Designing a minibinder against ribosomal RNA large subunit methyltransferase H

The target was ribosomal RNA large subunit methyltransferase H from unclassified Bdellovibrionales, or possibly one domain of it.

Target sequence: MKCGFYFLRGKTSAWAEAAAEEYTTKISNYIPFKREGLKSKLAERSKFEEKRRAEAEAILSKINPRDFVILFDESGRAFKNSIEFSREIVKTIESGANRLVFIIGGPYGFDERVTAVARARWSLSLLTMNHHVAQIAALEQIYRALTIWKGVPYHN

Starting binder sequence: NMTREEVLEEVKRRFEELKEDGKLDVLNLIDAAGEVVKVVEDEEEREEVIEEVAKIFIEALKEIQ

Predicted starting complex, target first:
């Protein structure tokens, strides 16, 4: 089982990057895991729709036909709590997929070509404050699911 | 209206309450932070506060069991 985690590269922050790296290290102890920021070809003055299409091209370049693709998206399925959310990730891990691909949406939302290849669309919360919070929350939930999958108490 | 410092302290207080109640969970942390940040009516001020709140949020995640 391999896992890819892709997000749209934006303004970076040392504290946010450090937090994401910490979870990436923890996750990598359980499965081969690649976290990568995607850069789309954007002119600063490009229209909203052109930016969304460019992001889709970057996303689709990382997806293989047999990938189990999960989108983190505000319009996706919402869960009652983190336990329910982690259990759903465990079900996906146990589905027999060769590679899981998690994708964090950008500010422009997902182009239809991306949603057409996704196996699931999930929401972390209706009140996501910014892209750093969204990314790190997703990583924490993936880590929690891996601890449940392996029967390891989640702590420290 | 709450000051920036009051917003940050209220976020910390709600996070500690969640911890004490055994509800320290990423979704609960997001909801609590969002409820507090909403009271900041000025959009520019709110964006500045959100950056600080995100740091508090990330520190709180380290305490999740």
């Amino acid at each position: 089982m391999k896992c890819g985690f892709y997000f749209l590269r934006g303004k970076t922050s040392a504290w946010a990057e450090a937090a994401a790296e910490e979870y990436t290290t923890k996750i990598s102890n359980y499965i081969p895991f690649k976290r990568e920021g995607l850069k789309s070809k954007l002119a600063e003055r490009s229209k909203f729709e052109e930016k969304r299409r460019a992001e889709a091209e970057a996303i689709l370049s990382k997806i293989n036909p047999r990938d189990f693709v999960i989108l983190f998206d505000e319009s996706g399925r919402a869960f009652k709590n983190s336990i329910e959310f982690s259990r759903e990730i465990v079900k996906t891990i146990e589905s027999g997929a060769n590679r899981l691909v998690f994708i964090i949406g950008g500010p422009y939302g997902f182009d239809e070509r991306v949603t057409a290849v996704a196996r699931a669309r999930w929401s972390l919360s209706l009140l996501t404050m910014n892209h750093h919070v969204a990314q790190i929350a997703a990583l924490e939930q993936i880590y929690r699911a891996l601890t449940i999958w392996k029967g390891v108490p989640y702590h420290n | 209206n709450m000051t920036r410092e009051e917003v940050l302290e209220e976020v910390k207080r709600r996070f500690e309450e969640l911890k004490e109640d055994g509800k320290l969970d990423v979704l609960n942390l997001i909801d609590a932070a969002g409820e507090v940040v909403k009271v900041v009516e000025d959009e520019e001020e709110r964006e500045e506060v959100i950056e600080e709140v995100a740091k508090i949020f990330i520190e709180a995640l380290k305490e999740i069991q």

No affinity or structure was measured here; every complex and binding outcome is a computed prediction.

The first round made the replacement L61->M in the binder's third helix, and predicted binding was unchanged. Leucine had only grazed target Y23, I136 and E140, whereas the longer methionine settled against them. The closer fit brought no evident advantage, so the starting design remained the template.

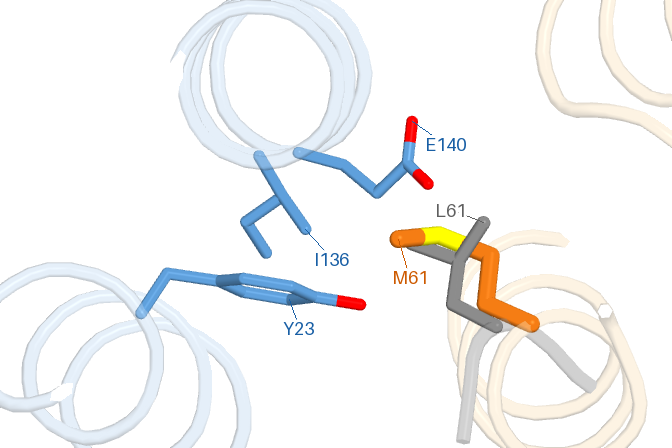
L61->M beside target Y23, I136 and E140, with the old side chain in gray, the new one in orange and target residues in blue. Here and below, any dashes link polar atoms that lie close in one sampled model; the text follows the consensus of the predictions, so the two can differ.

Next came K38->S in the binder's second helix, which ranked about level with the template. Neither lysine nor serine held a lasting contact with the target, suggesting that this position contributed little. The lysine stayed.

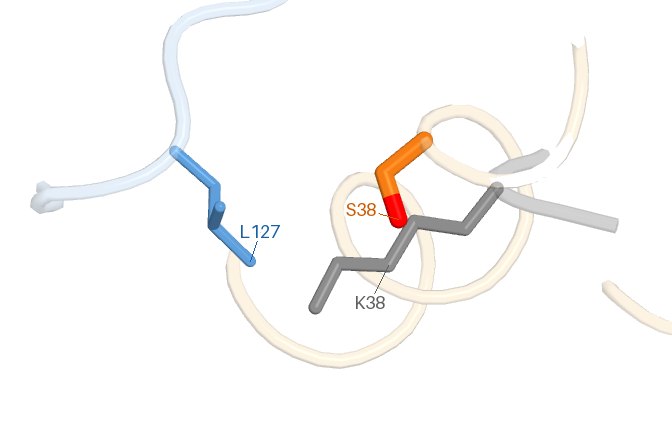
K38->S, shown with target L127.

With L61->E, the binder was predicted to bind worse, and the model could no longer place it reliably. The leucine had lain near target Y23, I136 and E140. A carboxylate there would plausibly be partly buried and repelled by E140, costs that neither leucine nor methionine would pay.

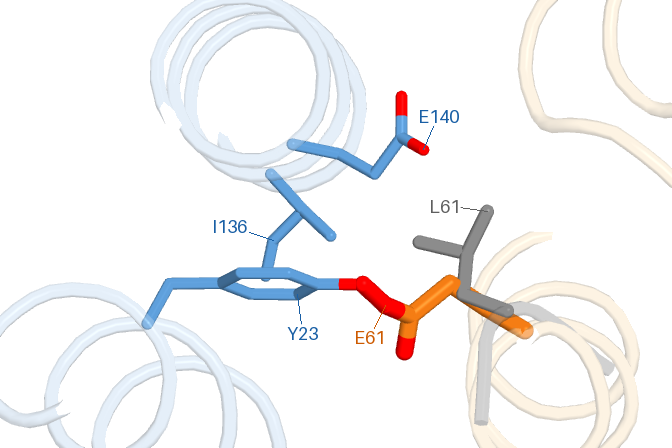
L61->E, shown with target Y23, I136 and E140.

The replacement V26->T, early in the second helix, greatly improved predicted binding. Valine had rested against target A137 and Q141. Threonine is nearly the same shape but carries a hydroxyl, and it hydrogen-bonded to target E140 and Q141. The likely gain was in satisfying these polar groups without adding bulk. Elsewhere, binder E51 gained a hydrogen bond to target S13, and binder F57 reached target A137. This design became the template.

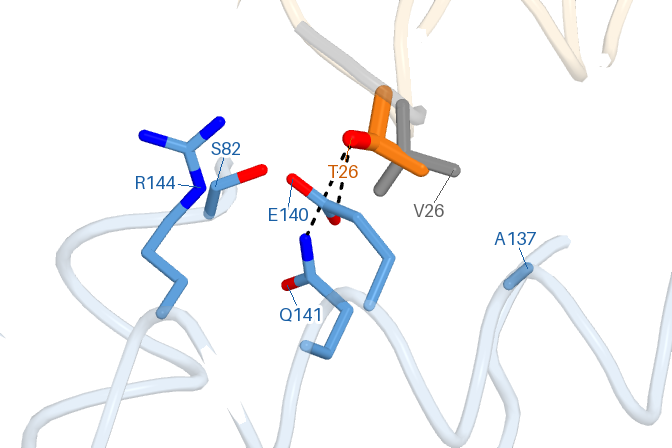
V26->T among target S82, A137, E140, Q141 and R144.

At the binder's C-terminus, Q65->L was predicted to destabilize the complex severely. In the template, the backbone of Q65 had hydrogen-bonded to the backbone of target H155 and N156. Leucine merely brushed target Y154, and the bond from binder T26 to target Q141 also disappeared. Since leucine has the same backbone groups, the effect was probably indirect, through a change in how the tail lay. Glutamine was retained.

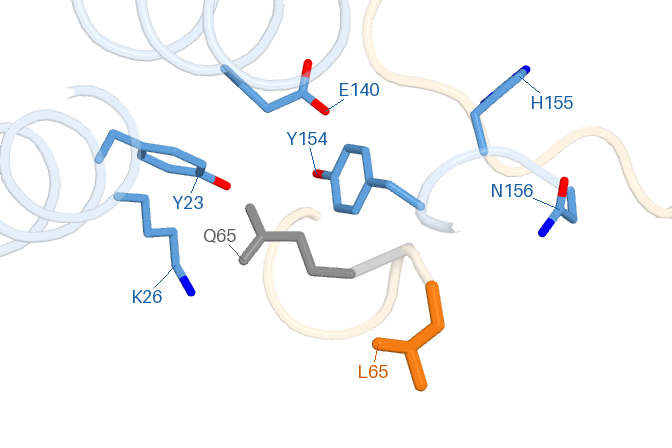
Q65->L near target Y23, K26, E140, Y154, H155 and N156.

The following round tried I30->L in the second helix, and the design ranked higher. Isoleucine had leaned on target S125, while leucine also reached L124 and A137. Moving the branch one carbon outward apparently let the same volume fit better between the target's loop and helix. Although binder V37 lost touch with target M129, the leucine was carried into the new template.

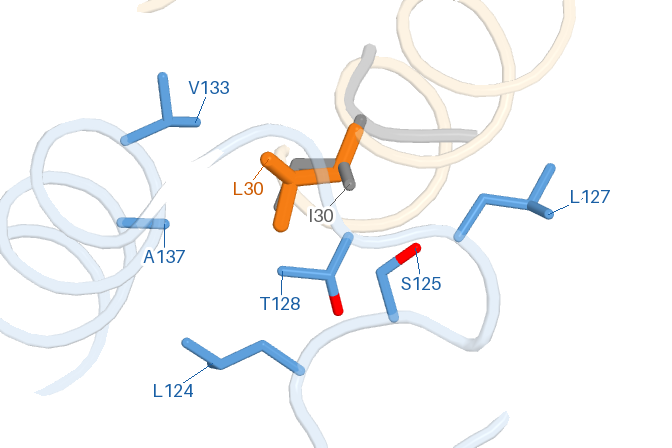
I30->L with target L124, S125, L127, T128, V133 and A137.

Together, T26->P and G34->I in the second helix made the binder far less likely to bind, by the model. No dependable arrangement of the complex emerged. Proline cannot supply the threonine's side-chain hydrogen bonds to target E140 and Q141, and isoleucine added bulk where glycine had skimmed target L127 and M129. Either could have been responsible, and both were dropped.

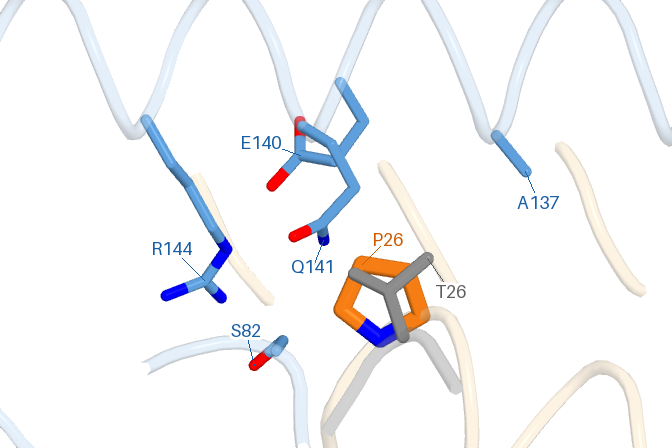
T26->P, shown with target S82, A137, E140, Q141 and R144.

Near the end of the third helix, I64->T left predicted binding essentially unchanged. A nonpolar contact with target R144 became a hydrogen bond to the same residue, while binder D25 and L27 lost contact with target N81 and L124, respectively. Arginine offers both an aliphatic stem and a polar tip, which may explain why either partner served. The template kept isoleucine.

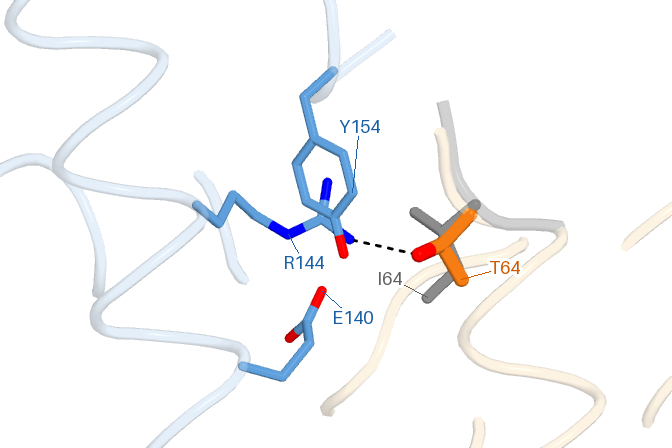
I64->T beside target E140, R144 and Y154.

The pair K38->A and I58->Q reduced predicted binding. Alanine gave up only a marginal contact with target L127. In the third helix, I58 had nestled against target W15, A19 and I136, and glutamine kept only A19. Putting an amide on this hydrophobic patch seems the likelier cause, though neither replacement was tested alone. Neither was kept.

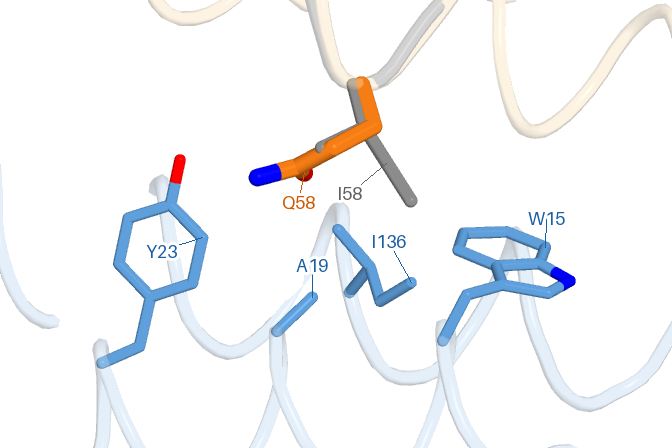
I58->Q with target W15, A19, Y23 and I136.

Combining D25->E, in the loop before the second helix, with K38->S gave a design that ranked lower. Glutamate preserved the aspartate's hydrogen bonds to target S82, including the one to its backbone, but lost the contact with N81. Serine did not engage the target. Because K38->S had been neutral on an earlier template, suspicion falls on the longer acid, which may have fitted this site less neatly. The template stood.

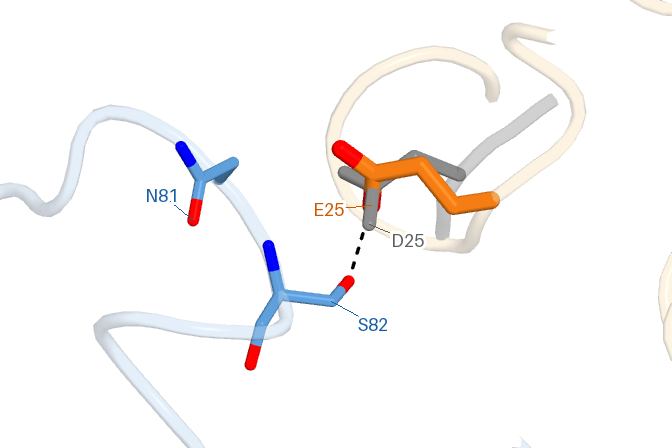
D25->E next to target N81 and S82.

On its own, I58->K was predicted to bind worse. Lysine still lay along target W15 and A19, reached Y23 and formed a salt bridge with E22, but it lost I136. Binder E51 also let go of target W15 and bonded to H132. An exposed salt bridge was apparently poor compensation for a branched hydrophobic side chain, so the lysine was not adopted.

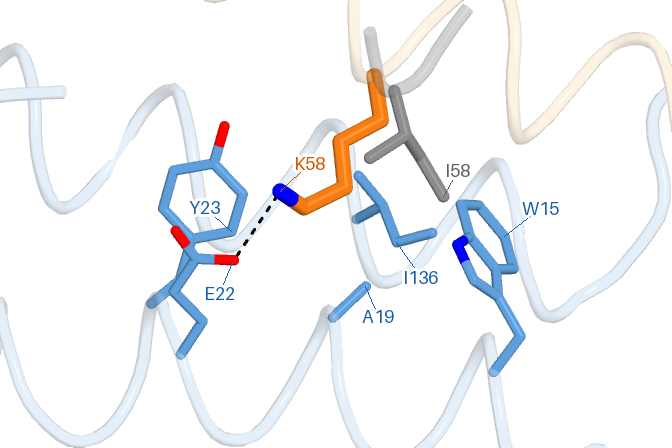
I58->K among target W15, A19, E22, Y23 and I136.

The next round paired A54->G with I58->V in the third helix, and predicted binding improved. Alanine had pressed against target W15, whereas glycine only skirted W15 and V133. Valine kept the isoleucine's contacts with W15, A19 and I136. Binder T26 gained target A137 and binder L61 gained target Y23, while binder D25 and L27 lost target N81 and L124, respectively. Smaller side chains may have let the helix seat better, but the credit belongs to the pair. Both entered the template.

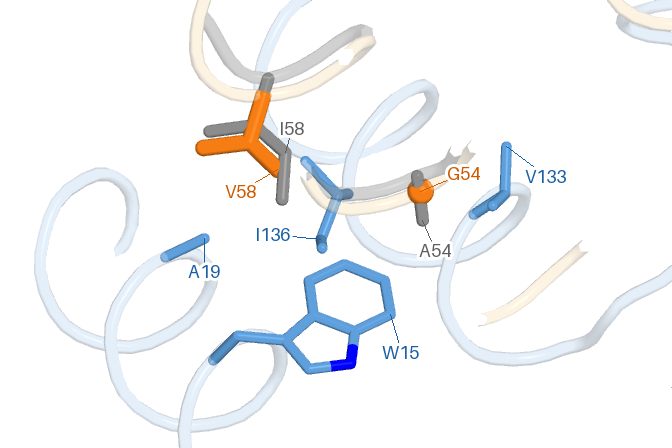
I58->V and A54->G with target W15, A19, V133 and I136.

With L30->F, the design ranked far lower. The ring kept the leucine's contacts with target L124, S125 and A137 and added M129, V133 and A134. The added contacts do not explain the loss; perhaps a rigid ring was too large for a space that suited leucine. The template was left as it was.

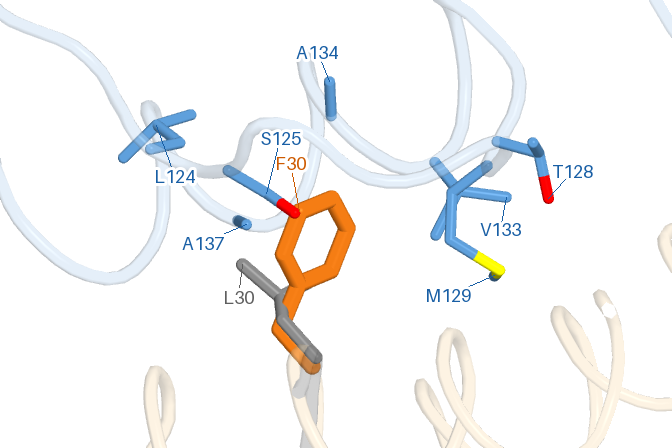
L30->F among target L124, S125, T128, M129, V133, A134 and A137.

The replacements G34->A and F57->Y were together predicted to destabilize the complex. Alanine grazed target S125 where glycine had grazed L127, and tyrosine, in the third helix, retained the phenylalanine's contacts with target V133 and A137. However, binder T26 lost its bond to target Q141, and binder L30 lost target L124 and A137. The added methyl or the added hydroxyl may have nudged the second helix out of place. Both were discarded.

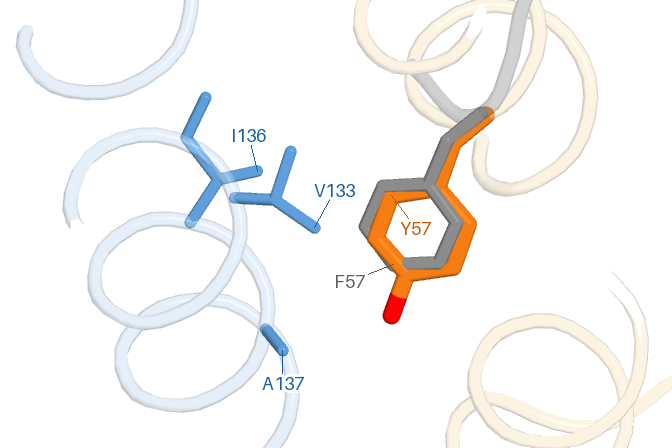
F57->Y beside target V133, I136 and A137.

Predicted binding fell sharply with F57->S. Phenylalanine had covered target V133 and A137, but serine made no lasting contact. Binder I50, V58 and L61 also lost target M129, A19 and Y23, respectively, though binder K62 found a salt bridge with target E22. The ring therefore seemed to support the seating of the whole third helix, and it was retained.

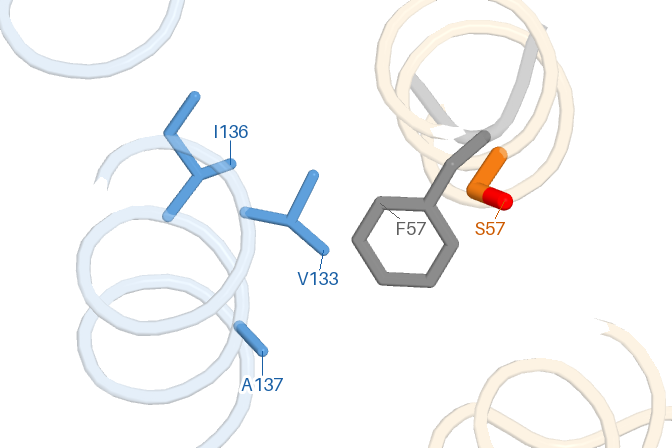
F57->S beside target V133, I136 and A137.

When L30->F was combined with K55->F, the binder was predicted to bind much worse. F30 made the same expanded contacts as before, and F55, in the third helix, lay against target W15 as lysine had. Binder T26, L27 and V58 lost target A137, F79 and A19, respectively. L30->F alone had already caused a large predicted loss, so little could be concluded about position 55. Neither was carried forward.

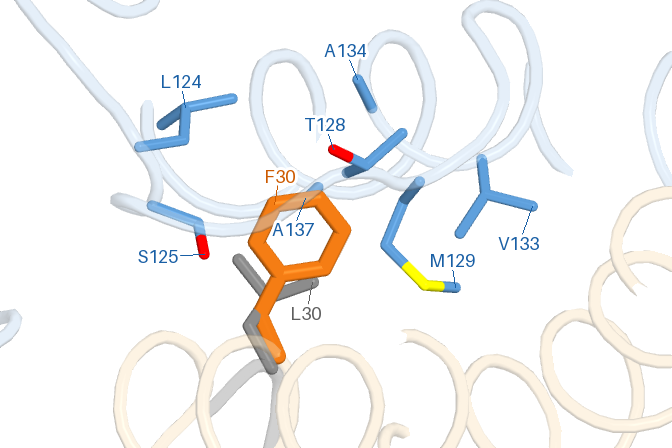
L30->F with target L124, S125, T128, M129, V133, A134 and A137.

The pair T26->N and G34->F ranked far below the template. The binder docked differently, with asparagine hydrogen-bonding to target Y23 and Y154 in place of the threonine's partners, E140 and Q141. F34 met target W15, L126 and V133. Binder D25 traded its bond to target S82 for a salt bridge with R144, and binder L27 left target F79 and N81. A ring in place of glycine may have forced the move, though the asparagine could also have contributed. The pair was rejected.

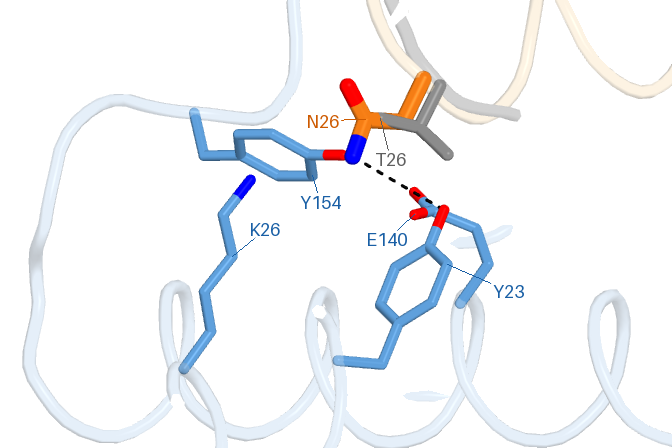
T26->N with target Y23, K26, E140 and Y154, the old binder overlaid on the new pose.

The replacement L30->E greatly reduced predicted binding. Leucine had fitted against target L124, S125 and A137, whereas glutamate hydrogen-bonded to S125 and touched L126 as the binder moved on the surface. Binder L27, I50 and F57 lost target F79, N130 and V133, respectively. A charge was probably too costly to bury in the leucine's site, and the template was kept.

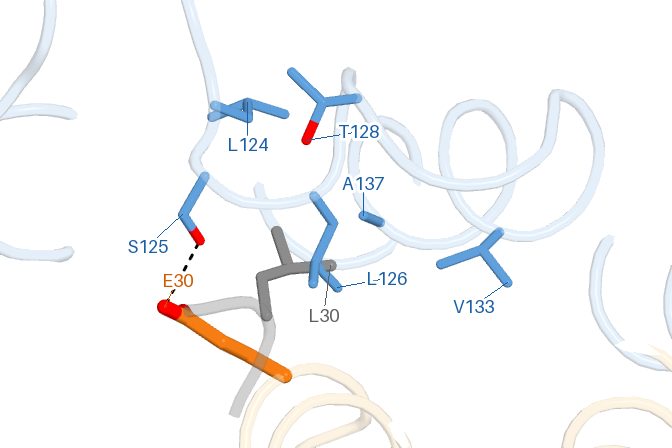
L30->E near target L124, S125, L126, T128, V133 and A137.

The best design overall carried V26->T, I30->L, A54->G and I58->V. It ranked far above the starting binder, and its interface was predicted with confidence.

Final binder sequence: NMTREEVLEEVKRRFEELKEDGKLDTLNLLDAAGEVVKVVEDEEEREEVIEEVGKIFVEALKEIQ

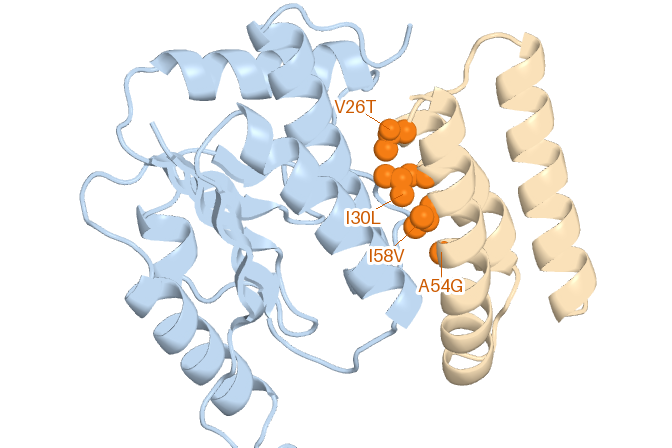
The final complex, with the target in pale blue, the binder in pale orange and the side chains that differ from the start as orange spheres.

For this target, the predictions favor a closely fitted hydrophobic center. On the binder, that means leucine at 30 against target L124, S125 and A137, phenylalanine at 57 over target V133 and A137, and a compact branched residue at 58 against target W15, A19 and I136, best of all valine paired with glycine at 54. Leucine or methionine serves at 61. Around that center, they favor threonine at binder position 26 bonding to target E140 and Q141, aspartate at 25 bonding to target S82, and glutamine at 65, which in the final model bonded to target K26. Binder positions 38 and 64 appear more tolerant.

The predictions argue against charge at binder positions 30, 58 and 61, a ring at 30, serine at 57 and leucine at 65. Glycine looks safest at 34, although larger residues there were tried only alongside other replacements. Extra contacts or a new salt bridge did not by themselves improve predicted binding, and the gains all came from replacements that kept side chains about the same size or made them smaller.